Interviewer: The starting design is a 68-residue minibinder against a copper(I)-binding protein from Gammaproteobacteria.

The target sequence is: MKKHLQLASWLLLLVASFQLQAMDIQVKNPHVRAVPPGSQVTAAFMELHNHGSEKRALVDASSPVSAAVELHTHTEVDGVMQMRRVSQIELPAGGVARLEPGGLHLMLIDLHSGLNTDTQVEITLTLDDGSLIELNLPVKRVHGHQGGHQQDSHQHH

The binder starts as: MKNYEEYKVGAFLLVDTSPNPDEGKFYLRPIDLDDPSSYRPVYAKRDSDGDYTIFMSKENFEFLKKFI

Predicted structure:
Amino acid sequence: MKKHLQLASWLLLLVASFQLQAMDIQVKNPHVRAVPPGSQVTAAFMELHNHGSEKRALVDASSPVSAAVELHTHTEVDGVMQMRRVSQIELPAGGVARLEPGGLHLMLIDLHSGLNTDTQVEITLTLDDGSLIELNLPVKRVHGHQGGHQQDSHQHH
Amino acid sequence: MKNYEEYKVGAFLLVDTSPNPDEGKFYLRPIDLDDPSSYRPVYAKRDSDGDYTIFMSKENFEFLKKFI
């Protein structure tokens, strides 16, 4: 009886199944906000679609273009806006987490250089089970918000 | 001599002019714009892990979010 051949077949199926679970998270519309040279921070936005049957969480992120990537949120409670760092972003089973201006987002901290619309940014997302999602994000201008990054006045203090 | 401390919080610097760094009235400004007109009054509270929660009016938030 060749039980070892059947065991090897089941092991191969198990490995394939684990890789399919890692592909249950779909990232849509990923992008990084363009910033001029000398800027120290920027934000990344995306939709994280969890097509799986289990709740997941984004727990960490990194990028070679910055010293750190942090998870942040903006919320409104009784007319008061709150801004804070968070330790995770939940991805509801069969649901969507939206990282968008004015809400949840990634902050790229201590950029090594400016980011223009001709570049792509690598970001690696880490999920709560240790699985990774490697992304290349286009850099886009945020329309309607003409921030003062290039209007930085010289400080004389 | 400086009479304040600055703390990085996301895209911003939290400017502490109070003797209590754990909680109170602060100013918040964009890291990438050091201009007196960019400072906004906020309330902030630091948790035991050293992370700040920043509370502000909707008007100040709409201004500051241009820099995120």
């Amino acid at each position: 009886m060749k039980k070892h051949l059947q065991l090897a077949s089941w092991l191969l199926l198990l490995v394939a199944s684990f890789q399919l679970q890692a592909m249950d998270i779909q990232v849509k519309n990923p992008h990084v906000r363009a910033v001029p040279p000398g800027s120290q921070v920027t934000a990344a936005f995306m939709e994280l679609h969890n097509h799986g049957s289990e709740k997941r969480a984004l727990v960490d992120a990194s990028s070679p273009v910055s010293a750190a990537v942090e998870l942040h949120t903006h919320t409104e409670v009784d007319g008061v806006m709150q801004m804070r760092r968070v330790s995770q972003i939940e991805l509801p089973a069969g649901g969507v987490a939206r990282l968008e201006p004015g809400g949840l987002h990634l902050m790229l901290i201590d950029l090594h250089s400016g980011l223009n619309t001709d570049t792509q940014v690598e970001i690696t997302l880490t999920l709560d089970d240790g699985s990774l999602i490697e992304l290349n994000l286009p850099v886009k201008r945020v329309h309607g918000h003409q921030g003062g990054h290039q209007q930085d006045s010289h400080q004389h203090h | 001599m400086k009479n304040y401390e600055e703390y990085k919080v996301g895209a911003f610097l939290l400017v502490d002019t109070s003797p209590n760094p754990d909680e109170g009235k602060f100013y918040l400004r964009p890291i990438d714009l050091d201009d007196p007109s960019s400072y906004r009054p906020v309330y902030a509270k630091r948790d035991s892990d050293g992370d700040y929660t920043i509370f502000m009016s909707k008007e100040n938030f709409e201004f500051l979010k241009k820099f995120i």

How does it sit?

Designer: The structures and outcomes here are all predictions, with no measurements behind them. The binder's fifth strand pairs with a target strand, Ile54 and Met56 making backbone hydrogen bonds to target Met83 and Met81. Binder Phe12, Met56 and Phe61 gather around that Met83, while Thr53 lies against target Arg84 and Phe55 against target Val80 and Gln82. Elsewhere, binder Asp32 hydrogen-bonds to the backbone of target Gln40 and Val41, Lys8 forms a salt bridge with target Asp110, and Ile68 rests on target His74 and His105.

Interviewer: What happens with lysine in place of the binder's Tyr4 and methionine in place of Val9?

Designer: This candidate scores above the start, and both edits are kept. Position 4 has no lasting target contact either way. Val9 only grazes target His72, whereas the longer Met9 settles against target His72 and Arg84. That reach plausibly explains the gain, though the edits are not separated here.

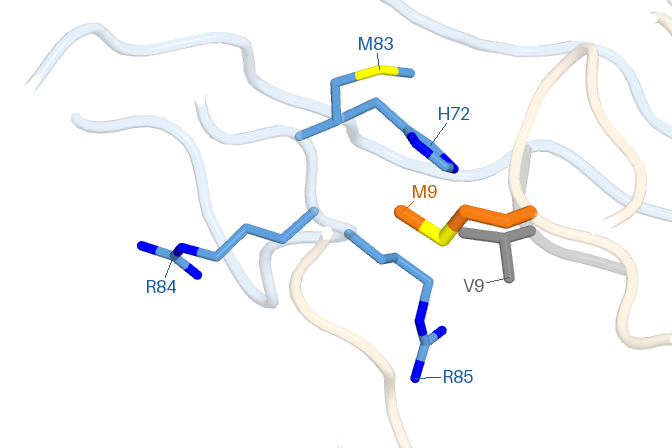
Methionine (orange) in place of Val9 (gray), with target His72, Met83, Arg84 and Arg85 in blue. Throughout, dashed lines are the polar contacts of just the one model drawn; the discussion ignores those that don't recur across predictions.

Interviewer: And aspartate in place of Thr53, with glutamate in place of Phe67?

Designer: The calculation strongly disfavors the pair, and finds no reliable placement for the binder. Thr53 normally leans on target Arg84 and Phe67 brushes target Arg33, so putting acids near these arginines does not guarantee a gain.

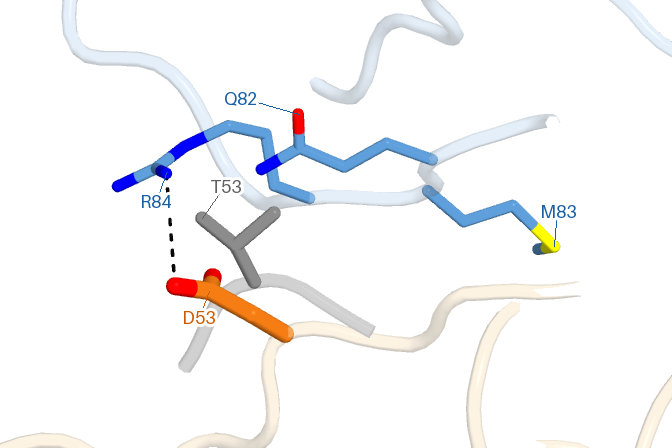
Aspartate in place of Thr53, with target Gln82, Met83 and Arg84.

Interviewer: What about glycine in place of Ala11 and glutamate in place of Asp51?

Designer: Together they are predicted to be neutral, and neither is kept. Gly11 still skims target Val41, and Glu51 preserves the salt bridge to target Arg85 while adding packing there. The binder shifts, gaining contacts with target Met83 and Arg85 but losing others with His72, Gln40 and Asp110, perhaps an even trade.

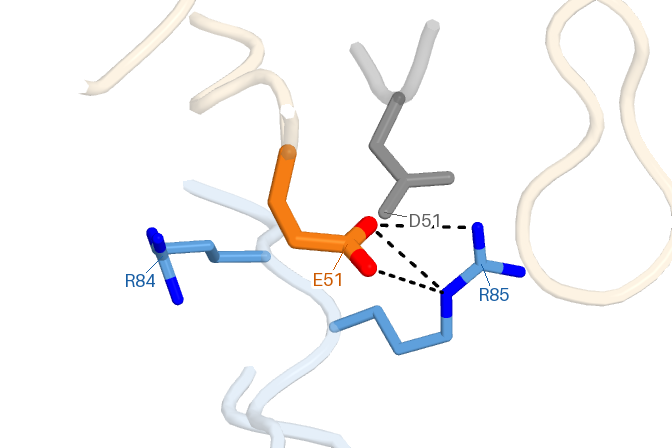
Glutamate in place of Asp51, with target Arg84 and Arg85.

Interviewer: How do tyrosine in place of Thr53 and aspartate in place of Lys66 fare?

Designer: They score far below the best design so far, with no dependable bound arrangement. Lys66 has no stable contact to lose, so a bulky ring may fit poorly where threonine meets target Arg84, but the charge reversal could also matter.

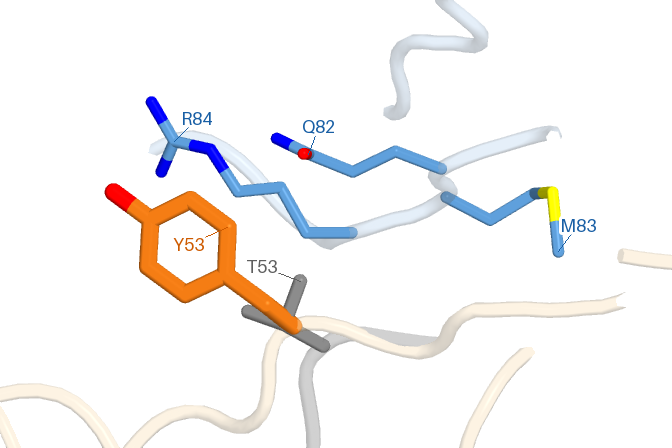
Tyrosine in place of Thr53, with target Gln82, Met83 and Arg84.

Interviewer: Take glutamine in place of Met9, asparagine in place of Asp32 and tryptophan in place of Lys66.

Designer: That combination is predicted to be deleterious. Gln9 only brushes target His72, Arg84 and Arg85. Asn32 retains the hydrogen bonds to the target backbone but stops packing against Gln40. Trp66 gains contact with target Gly144 and His145, apparently too little to compensate.

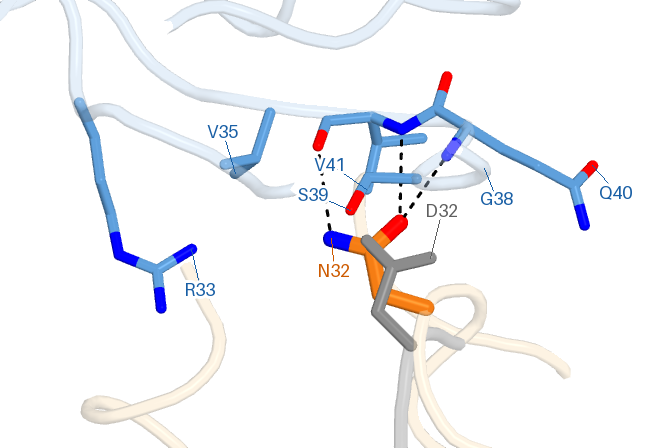
Asparagine in place of Asp32, with target residues including Ser39, Gln40 and Val41.

Interviewer: What does lysine in place of Glu5 do alone?

Designer: The calculation favors it, so it joins Lys4 and Met9. Neither side chain holds a contact with the target, although binder Met9 now also reaches target Met83. The charge reversal may act indirectly; the contacts don't show how.

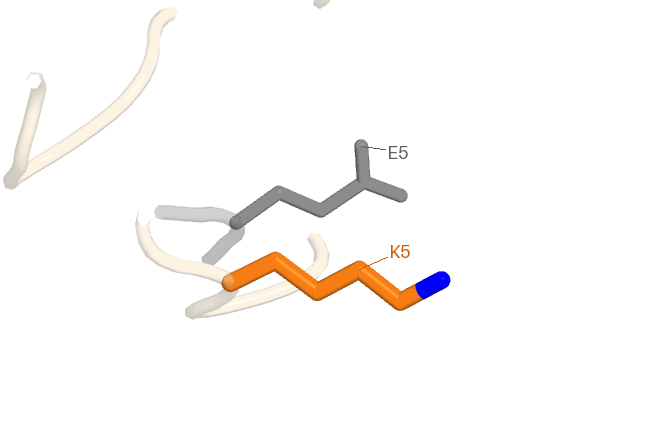
Lysine in place of Glu5, with no target residue near enough to draw.

Interviewer: And leucine in place of Met9, aspartate in place of Ala11 and serine in place of Lys66?

Designer: This candidate is heavily disfavored, and its position on the target is uncertain. Beforehand, Met9 lies against target His72, Met83 and Arg84, Ala11 grazes target Val41 and Met107, and Lys66 meets target Gln146. An acid beside Ala11's nonpolar neighbors could be costly, but no single edit can be blamed.

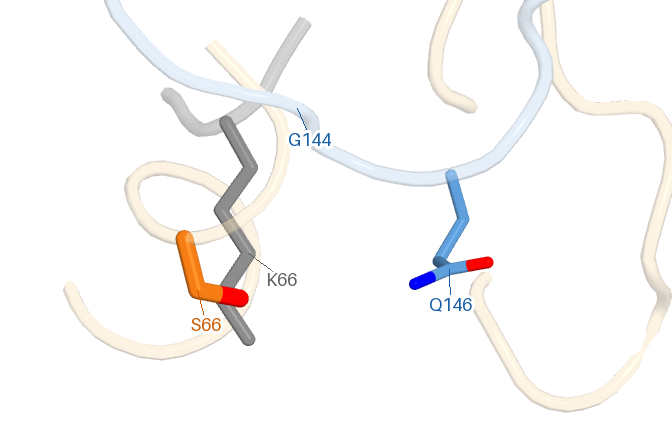
Serine in place of Lys66, with target Gly144 and Gln146.

Interviewer: What about valine in place of Leu28, alanine in place of Ile54 and glutamate in place of Phe55?

Designer: They score far below the best design so far. Position 28 loses its faint contact with target Met83. Ala54 keeps the strand pairing, and Glu55 stays on target Val80 while hydrogen-bonding to Gln82. Yet the binder shifts, and Met9 leaves target His72 and Arg84. The lost hydrophobic bulk may be what holds the sheet in position.

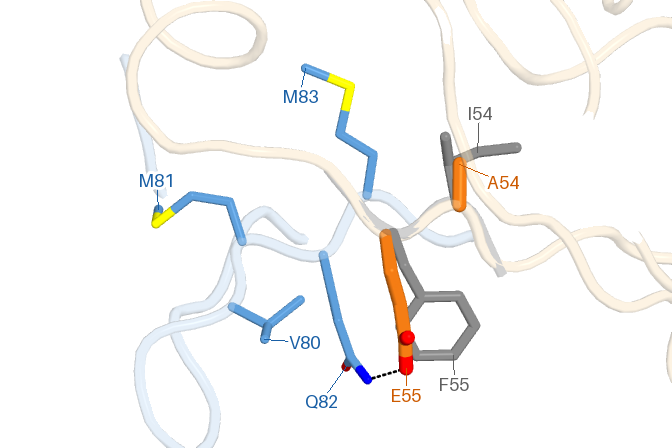
Glutamate in place of Phe55 and alanine in place of Ile54, with target Val80 through Met83.

Interviewer: Consider tryptophan in place of Phe12 and valine in place of Ile31.

Designer: The pair is predicted to be highly deleterious, and the contacts don't explain why. Trp12 still meets target Met83, while Val31 stays against target Gln40 and Val41, even adding a backbone hydrogen bond to Gln40.

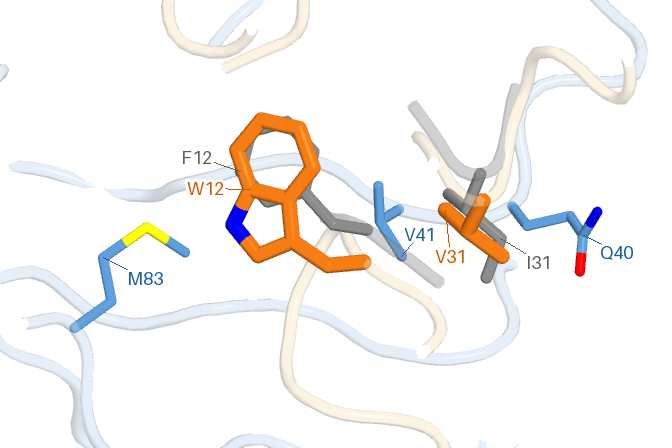
Valine in place of Ile31 and tryptophan in place of Phe12, with target Gln40, Val41 and Met83.

Interviewer: How about glutamate in place of Met9, valine in place of Ala11 and glutamine in place of Ile54?

Designer: The calculation strongly disfavors them and yields no trustworthy complex. Met9 and Ile54, both in contact with target Met83, turn polar, while position 11 grows beside target Val41 and Met107. Any of these could contribute.

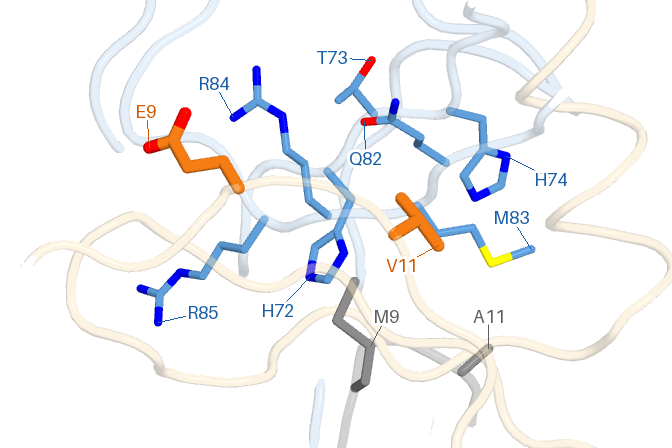
Glutamate in place of Met9 and valine in place of Ala11, overlaid on the earlier design's pose, with target residues including His72, Met83 and Arg84.

Interviewer: What follows from arginine in place of Lys8, glutamate in place of Pro41 and phenylalanine in place of Leu64?

Designer: This candidate is predicted to be beneficial, and all three edits carry forward. Where Lys8 pairs with target Asp110, Arg8 forms a salt bridge with target Glu70 and lies against Ile109. Binder position 41 remains without steady contact, and Phe64, like leucine, just skims target Met83. Binder Thr53 gains target Gln82, while Met9 loses target His72. Arginine's mix of charge and packing is a plausible cause, though the other edits may share the credit.

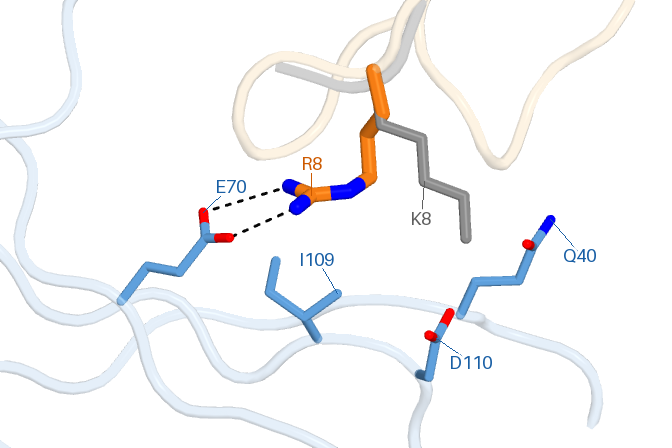
Arginine in place of Lys8, with target Gln40, Glu70, Ile109 and Asp110.

Interviewer: And glutamine in place of Gly10, with glutamate in place of Ile68?

Designer: They score far below the new best design so far, leaving no clear binding mode. Gly10 sits close to target Val41, Glu70, His72, Met107 and Ile109, where a side chain may not fit. Ile68 offers target His74 and His105 a nonpolar surface that glutamate would probably replace poorly.

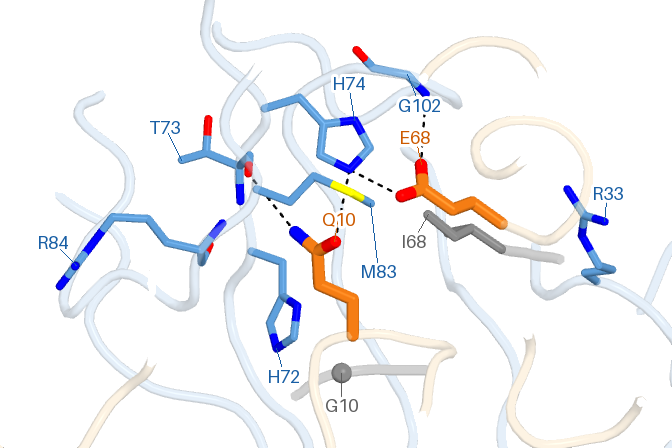
Glutamate in place of Ile68 and glutamine in place of Gly10, with target residues including Arg33, His72 and His74.

Interviewer: What does asparagine in place of Arg8 do alone?

Designer: It is strongly disfavored. The short, neutral side chain holds neither target Glu70 nor Ile109, and binder Met9 slips off target Met83. This isolates position 8, suggesting that length and positive charge matter there.

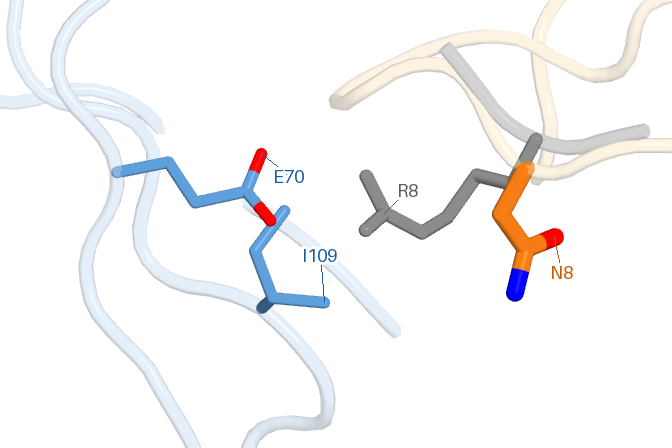
Asparagine in place of Arg8, with target Glu70 and Ile109.

Interviewer: Take threonine in place of Asp32, threonine in place of Met56 and glutamine in place of Phe67.

Designer: The predicted effect is severely deleterious, and the binder cannot be placed with confidence. Asp32 normally grips the backbone of target Gln40 and Val41, Met56 covers target Met83, and Phe67 makes only glancing contacts. Altering two anchors at once may be too much.

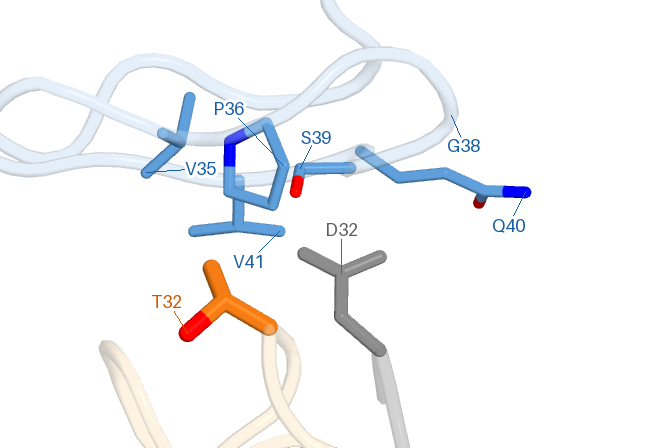
Threonine in place of Asp32, with target residues including Ser39, Gln40 and Val41.

Interviewer: What about lysine in place of Arg8, valine in place of Met9 and valine in place of Ile54?

Designer: That candidate scores below the best design so far. Lys8 returns to target Asp110, and Val9 gives up target Met83 and Arg84 for a light touch on His72. Val54 keeps the backbone pairing, but binder Ile31 loses target Val41. Undoing two earlier edits likely contributes.

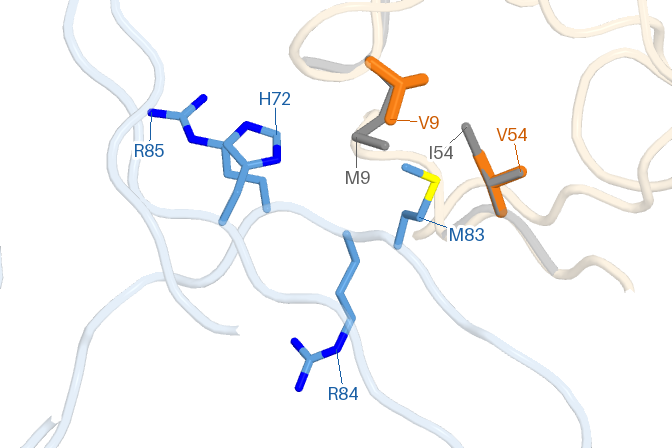
Valine in place of both Ile54 and Met9, with target His72, Met83, Arg84 and Arg85.

Interviewer: And aspartate in place of Met9?

Designer: The calculation disfavors it by a wide margin. Asp9 makes no lasting contact, even with target Arg84, and binder Arg8 leaves target Glu70 and Ile109 for Asp110. This site seems to reward methionine's long, nonpolar reach, which may also help position its neighbor.

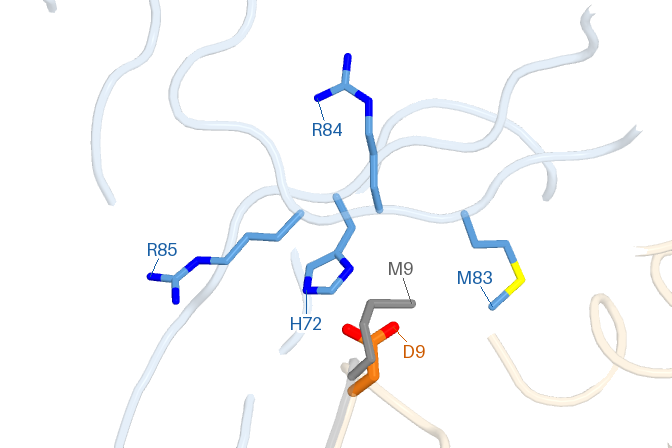
Aspartate in place of Met9, with target His72, Met83, Arg84 and Arg85.

Interviewer: Which design comes out best overall?

Designer: The one carrying Lys4, Lys5, Arg8, Met9, Glu41 and Phe64. It scores far above the start, with a confidently predicted interface.

Its sequence is: MKNKKEYRMGAFLLVDTSPNPDEGKFYLRPIDLDDPSSYREVYAKRDSDGDYTIFMSKENFEFFKKFI

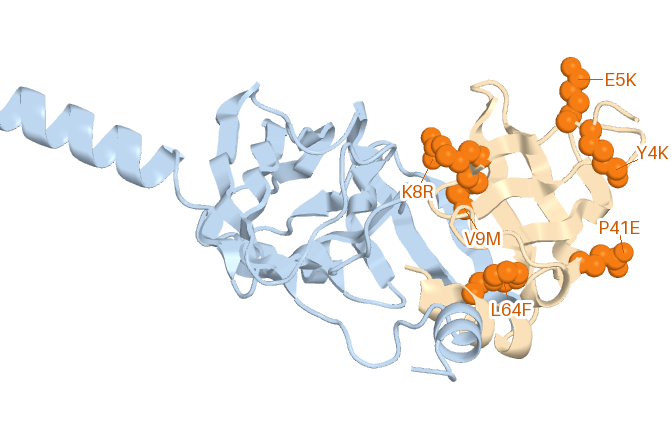
The final complex, with the target pale blue, the binder pale orange and side chains that differ from the start as orange spheres.

Interviewer: So what does this target want from a binder?

Designer: The predictions favor backbone pairing from binder positions 54 and 56 to target Met83 and Met81, surrounded by hydrophobic side chains: Met9, Phe12, Met56 and Phe61 around target Met83, and Phe55 over target Val80. Single edits give the clearest support to a long, positive residue at 8, reaching target Glu70 and Ile109, and a flexible, nonpolar one at 9. Lysine is also preferred to glutamate at 5, without direct contact. At the edges, binder Ile31 and Asp32 hold the target around Gln40, Thr53 meets target Gln82 and Arg84, and Ile68 covers target His74 and His105.

The predictions disfavor short polar residues at 8 or 9. Less certainly, since those edits come in groups, they argue against enlarging Gly10 or Phe12, replacing Thr53 with an acid or a ring, and trading the hydrophobic side chains at 54 to 56 or 68 for polar ones.